# Designing a minibinder against a Bacillus badius DUF4367 protein

The target was a DUF4367 domain-containing protein from Bacillus badius, possibly a single domain of it. Its binding site combined strands and loops, with aromatic, polar and charged side chains.

Target sequence: MTCLKSLIVVNPHFRDGTPKSELSKVEENVDFKVFIPENYNQWKLIIKSLAFDKKNPDSVLITFEDKETKGKYIFECIQTKSNGDHPENGSIVNVNHNKARFTPWAASRNNQKPVGGILTWNQNGTNIEMKSSYLTKEEMIQIAKKMK

Starting binder, 63 residues: GRLFFYEIKEFFEELEELIEKGAELVSITIRIDLEHKIIIIEAKYYDKKTGDYKWLRMEEKLN

Computed backbone of the complex, before any changes:
């Protein structure tokens, strides 16, 4: 299957408040549960909903910014309603009792030994895709296991 | 400077080389955060030689 898609995301404004209060506001507008790791206080969270249909948000983006380095996104996750499809690309790992798939970033001219990659799994009706270029595979899995 | 334009150029040159060698481009995602002045580009492609989907990624400061 070959389908070229391009998406350009411009920096949105984020609402002030505690991560839990911001999460509650976002959950009001989606029909799936949104998860964050129990140790979320280690990072500055940027939570927003995204919509292909402007009336109905269909995904939530959560970015985990380093508290000391502005613009350094340690990891981020996109959460959507699970449609029953399971990730098929990547090596199989376990996130608690959920089968997950991990794919490392490809080596590139300017980064021959990239760290991290993409970790995807389904949890209680929500599809979660975690990405990081700063965390190792194991660090990503440890955080994923704390997503509540 | 305009150092970040060189990094973007090199990313797409590398992607073009992959495609010329048979990779099938699936998607390109470009994220520009103007408040924090960063750009992130991720390209998903199918590598026919290995039979795997792969992701090429860059991240650069805008200044």
């Amino acid at each position: 299957m070959t389908c070229l898609k391009s998406l350009i995301v411009v920096n949105p404004h984020f609402r002030d408040g505690t991560p839990k209060s911001e999460l509650s506001k976002v959950e009001e507008n989606v029909d799936f549960k949104v998860f964050i790791p129990e140790n979320y206080n280690q990072w500055k969270l940027i939570i927003k909903s995204l919509a292909f249909d402007k009336k109905n948000p269909d995904s939530v983006l959560i970015t985990f910014e380093d508290k000391e380095t502005k613009g350094k996104y340690i990891f981020e996750c996109i959460q959507t309603k699970s449609n029953g499809d399971h990730p098929e690309n990547g090596s199989i790992v376990n996130v608690n009792h959920n089968k997950a798939r991990f794919t490392p970033w490809a080596a590139s001219r300017n980064n021959q030994k990239p760290v991290g990659g993409i970790l995807t799994w389904n949890q209680n009706g929500t599809n979660i895709e975690m990405k990081s270029s700063y965390l190792t595979k194991e660090e990503m899995i440890q955080i994923a296991k704390k997503m509540k | 400077g305009r150092l970040f334009f060189y990094e973007i150029k090199e990313f797409f040159e590398e992607l073009e080389e992959l495609i010329e060698k048979g990779a099938e481009l699936v998607s390109i995602t470009i994220r520009i955060d103007l408040e924090h002045k960063i750009i992130i580009i991720e390209a998903k492609y199918y590598d026919k030689k290995t039979g795997d989907y792969k992701w090429l990624r860059m991240e650069e400061k805008l200044n």

All structures and binding effects here were computed, not measured, and may be mistaken. Each mutant was built on, and compared with, the best design so far. Residues belong to the binder unless marked as the target's.

## 1. E14D/E17D/H36N

E14D/E17D/H36N was predicted to improve binding and became the best design so far. On the helix, D14 added a salt bridge to target R109, and D17 kept one. In the loop, N36 retained histidine's hydrogen bond to target Y73 but not to target E65. Shorter acids may have suited the arginine better, though no mutation was tested alone.

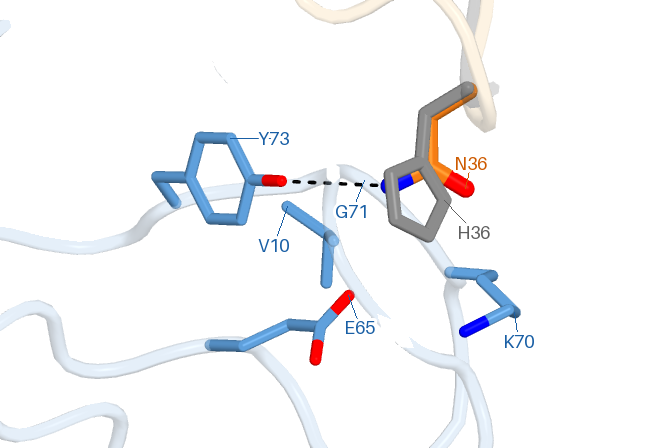
H36N near target E65, K70, G71 and Y73, with the old side chain gray, the new one orange and target residues blue. Each close-up shows one of several predicted models, with close polar atoms joined by dashes; only those that persist from model to model count as bonds in the text.

## 2. D17T/Y45E/Y53E

D17T/Y45E/Y53E came out far behind in the prediction. Uncharged T17 gave up the salt bridge to target R109. On the third strand, E53 still touched target N89 but lost tyrosine's backbone hydrogen bond. Y45 had only grazed the target, though removing either aromatic ring might also have disturbed the binder's sheet.

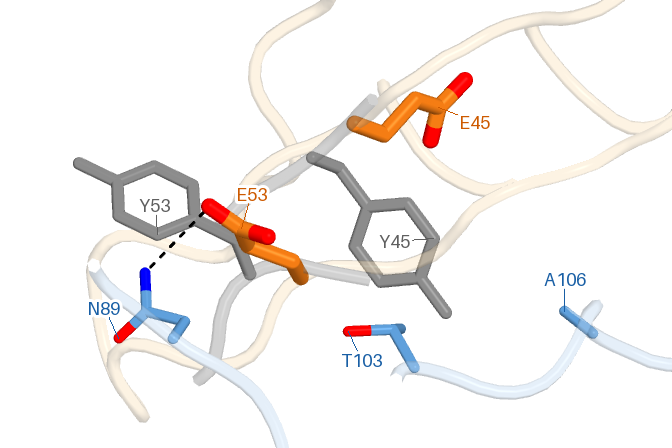
Y53E and Y45E with target N89, T103 and A106.

## 3. I28S/I30V/E42T

I28S/I30V/E42T was computed to be unfavorable. The first two positions hardly met the target before or after. On the second strand, T42 still lay against target W105 but could not replace glutamate's salt bridge to target K131, a plausible cost.

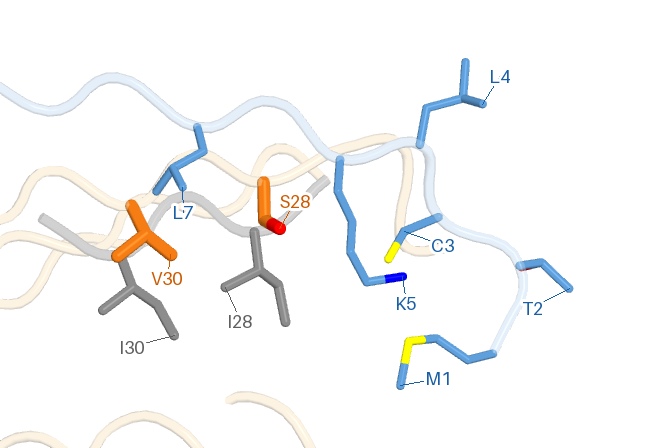
I28S and I30V beside target C3, L4, K5 and L7.

## 4. D17E/N36Q/Y45N

D17E/N36Q/Y45N was predicted to impair binding severely. E17 only brushed target R109, although it had formed a salt bridge in the starting design. The longer Q36 left target K70 and G71 and lost the hydrogen bond to target Y73, suggesting that side-chain length mattered in this loop. N45 made no lasting contact.

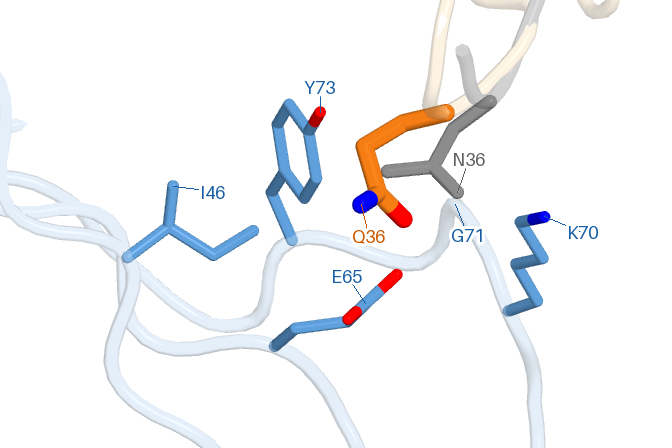
N36Q among target I46, K70, G71 and Y73.

## 5. E7K/I32F/W55F

E7K/I32F/W55F came out about level in the prediction and was not kept. K7 lost the hydrogen bond to target N110, and F32 made only glancing contact. On the third strand, F55 preserved tryptophan's packing against target T103, W105 and I118 and its backbone bond to target A106. A smaller ring apparently sufficed.

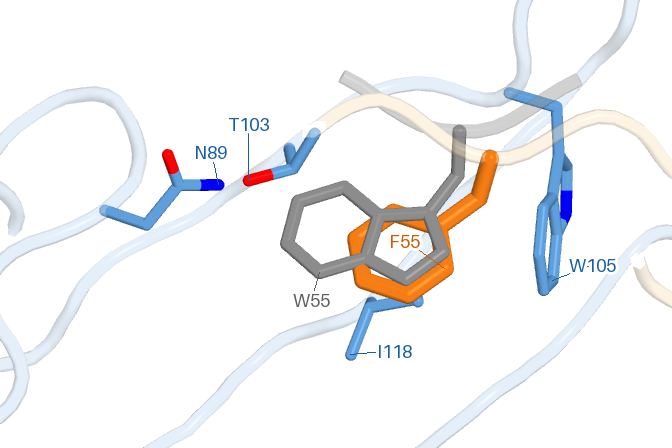
W55F facing target T103, W105 and I118.

## 6. E10D/I28V/D52E

E10D/I28V/D52E was computed to be favorable and became the best design so far. On the helix, D10 kept glutamate's hydrogen bond to target N110, gained packing against it, and added a salt bridge to target R109. V28 and E52 stayed at the margins of the interface, making D10 the likeliest, though unproven, contributor.

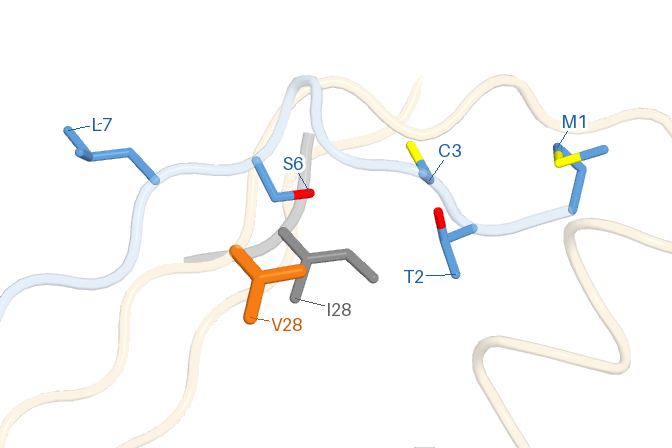
I28V near target C3, S6 and L7.

## 7. D10E/L25I/I30R

The prediction put D10E/L25I/I30R far behind. E10 still paired with target R109 but lost hold of target N110, while R30 gave up isoleucine's nonpolar contact with target I8. I25 stayed clear of the target. The binder shifted, and E7 and D14 also lost hydrogen bonds to the target's R109–N110 loop.

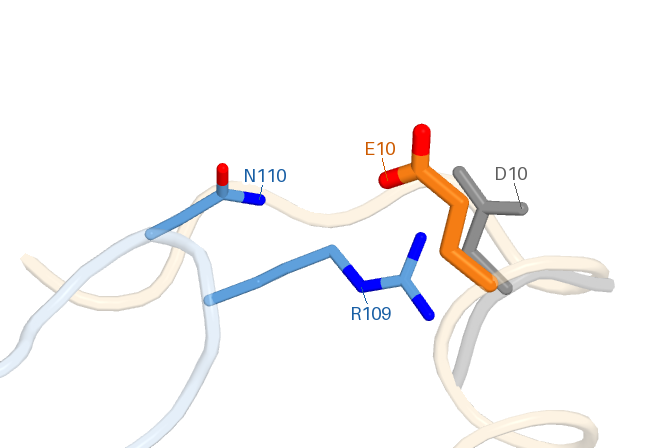
D10E with target R109 and N110.

## 8. D10P/Y53L/R57I

D10P/Y53L/R57I was computed to be strongly unfavorable. P10 lacked aspartate's polar contacts with target R109 and N110, and proline tends to distort helices. On the third strand, L53 no longer packed against target N89, and I57 kept target W105 but lost arginine's hydrogen bond to target S133.

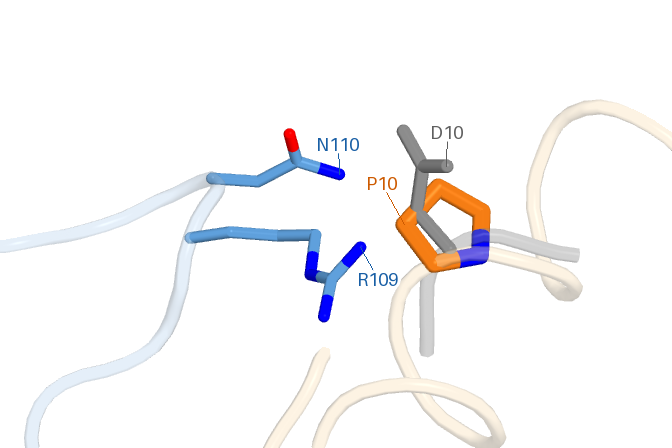
D10P beside target R109 and N110.

## 9. I30N/E42F/Y53L

I30N/E42F/Y53L was predicted to impair binding. Polar N30 let go of target I8, and L53 again lost packing against target N89. F42 lay against target W105 and K131 without a salt bridge, and the binder moved. As with threonine, packing seemed a poor substitute for charge at position 42.

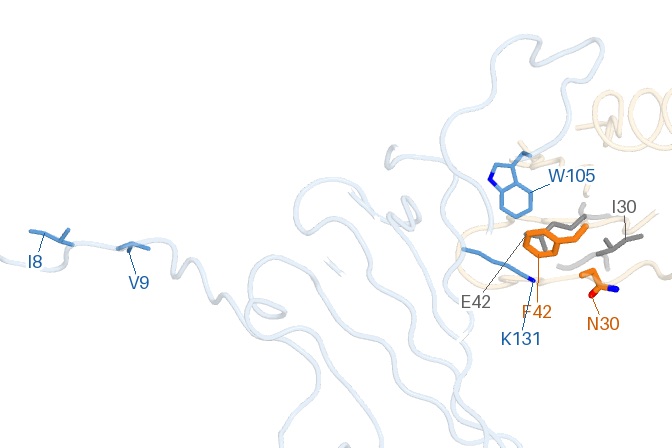
E42F and I30N with target I8, W105 and K131.

## 10. D14Y/I30V/R31M

D14Y/I30V/R31M fell far behind in the prediction. No reliable binding arrangement emerged, so its contacts could not be read. The mutations removed the charges that had paired D14 with target R109 and R31 with target E76, and either loss may have mattered.

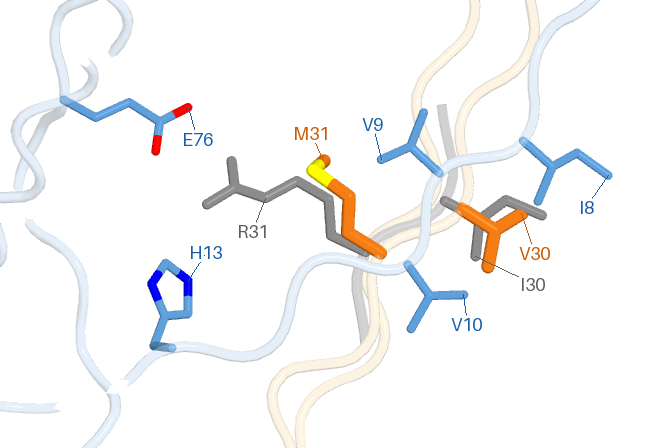
R31M and I30V overlaid on the earlier design's pose, near target I8, V10 and E76.

## 11. F4Y/I8L/L56K

F4Y/I8L/L56K was computed to be unfavorable. On the third strand, K56 traded leucine's packing against target A106 and S108 for a hydrogen bond to the backbone of target A107. D10 also lost its salt bridge to target R109. Positions 4 and 8 stayed off the interface, so any effect from them was presumably indirect.

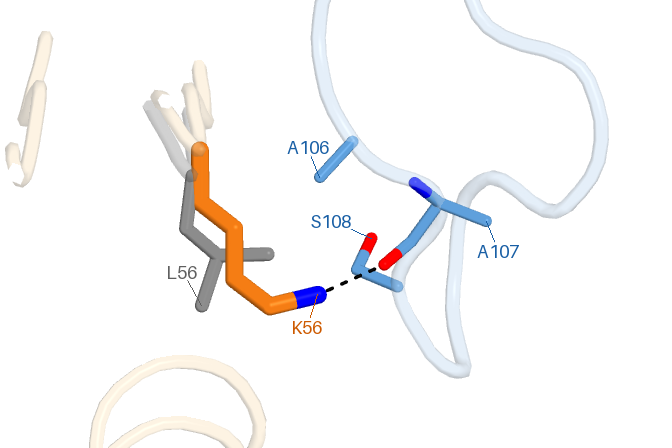
L56K against target A106, A107 and S108.

## 12. L25Q/I32M/D33E

L25Q/I32M/D33E left predicted binding essentially unchanged and was set aside. On the first strand, E33 rested against target Y73 instead of hydrogen bonding to it, while positions 25 and 32 remained peripheral. New contacts elsewhere, including K61's hydrogen bond to the backbone of target K70, may have compensated.

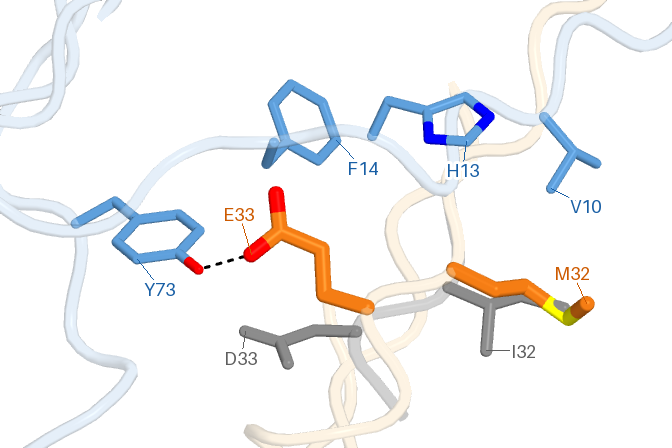
D33E and I32M near target V10, H13 and Y73.

## 13. D14L/T29E/E52F

D14L/T29E/E52F was predicted to impair binding greatly. L14 still touched target S108, but aspartate's salt bridge and hydrogen bond to target R109 were gone, and the binder shifted. E29 and F52 only skimmed the target, pointing tentatively to position 14.

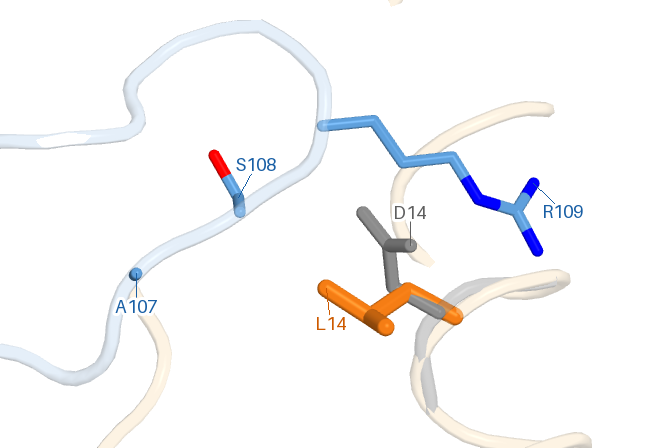
D14L beside target A107, S108 and R109.

## 14. E42R/E52I/R57E

E42R/E52I/R57E came out far behind in the prediction, with no trustworthy model of the complex. E42 had paired with target K131, which arginine would be expected to repel. R57 had lain against target W105, whose ring generally favors a cation over an acid. Both explanations remained inferences, and E52 had made little contact.

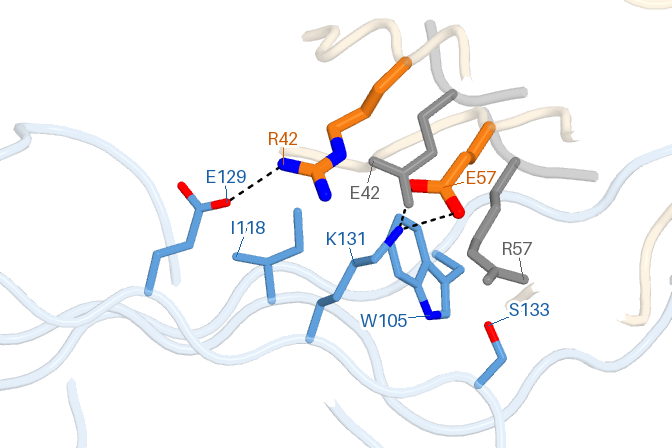
E42R and R57E with target W105, E129, K131 and S133.

## 15. D14Q/L25E/I38F

D14Q/L25E/I38F was computed to be highly unfavorable. Neutral Q14 kept the hydrogen bond to the backbone of target R109 but not the salt bridge, and E13 lost its bridge too. On the second strand, bulkier F38 only grazed target G71, where isoleucine had packed. E25 contributed little contact.

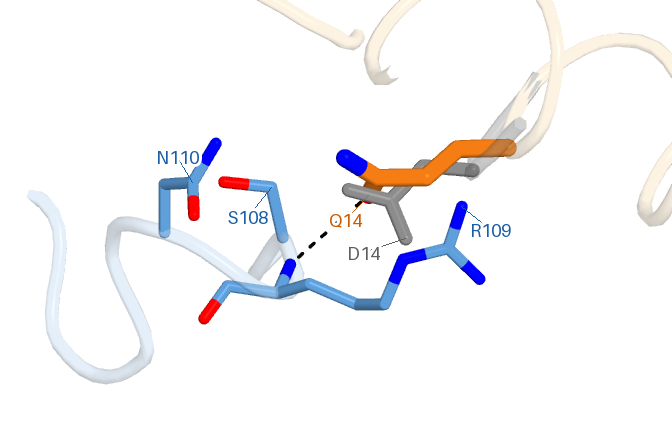
D14Q with target S108, R109 and N110.

## 16. E13P/D33Y/R57Q

For E13P/D33Y/R57Q, predicted binding was greatly impaired. P13 removed a salt bridge to target R109 and may have bent the helix. Y33 left target Y73 to hydrogen bond with target E76, while Q57 retained contact with target W105 and S133. The binder shifted, and new backbone bonds from V28 to target C3 and K5 apparently could not compensate.

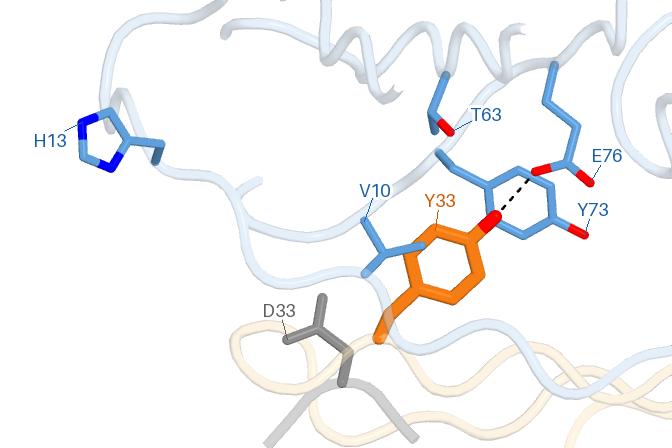
D33Y among target V10, T63, Y73 and E76.

## 17. D14E/T29R/I38K

D14E/T29R/I38K finished far behind in the prediction. E14 kept its charge yet, like E13, made no salt bridge to target R109, suggesting that reach mattered too. R29 paired with target E129 but sat near the like-charged target K131, and K38 moved from target G71 to target Y73.

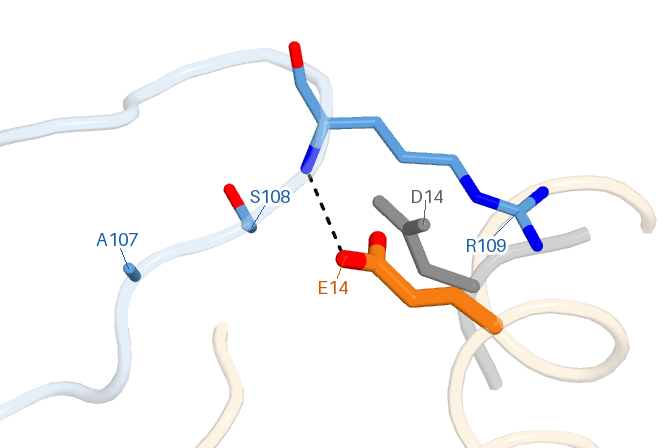
D14E near target A107, S108 and R109.

## What this target wants from a binder

The best design overall was mutant 6, which carried E10D/E14D/E17D/I28V/H36N/D52E and was predicted to bind better than the start.

Final sequence: GRLFFYEIKDFFEDLEDLIEKGAELVSVTIRIDLENKIIIIEAKYYDKKTGEYKWLRMEEKLN

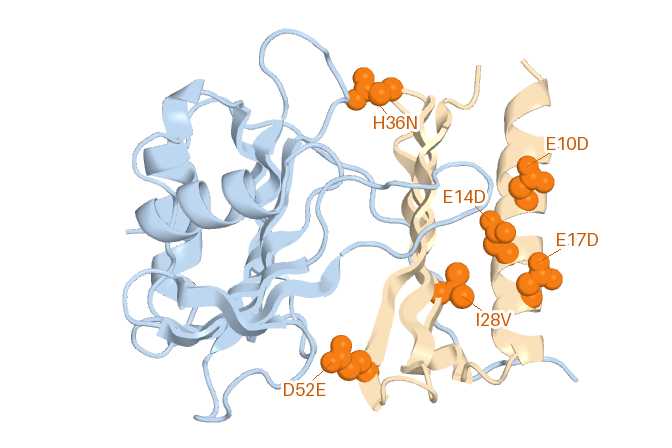
The final complex, with the target pale blue, the binder pale orange and side chains that differ from the start as orange spheres.

The predictions favored an acidic helix face around target R109 and N110, with short aspartates at 10, 14 and 17 alongside E13. On the strands, they favored an acid at 42 for target K131, an aromatic ring at 55 against target W105, and L56 against target A106 and S108. The best design also held R31 against target E76, Y53 against target N89, and R57 against target W105 and S133. A short amide at 36 and isoleucine at 38 appeared to suit the target's K70–Y73 loop.

The predictions argued against neutralizing or lengthening the helix aspartates, placing proline in the helix, putting polar residues at 30, and reversing the charges at 42 and 57. Because mutations always came in groups, each preference remained an inference.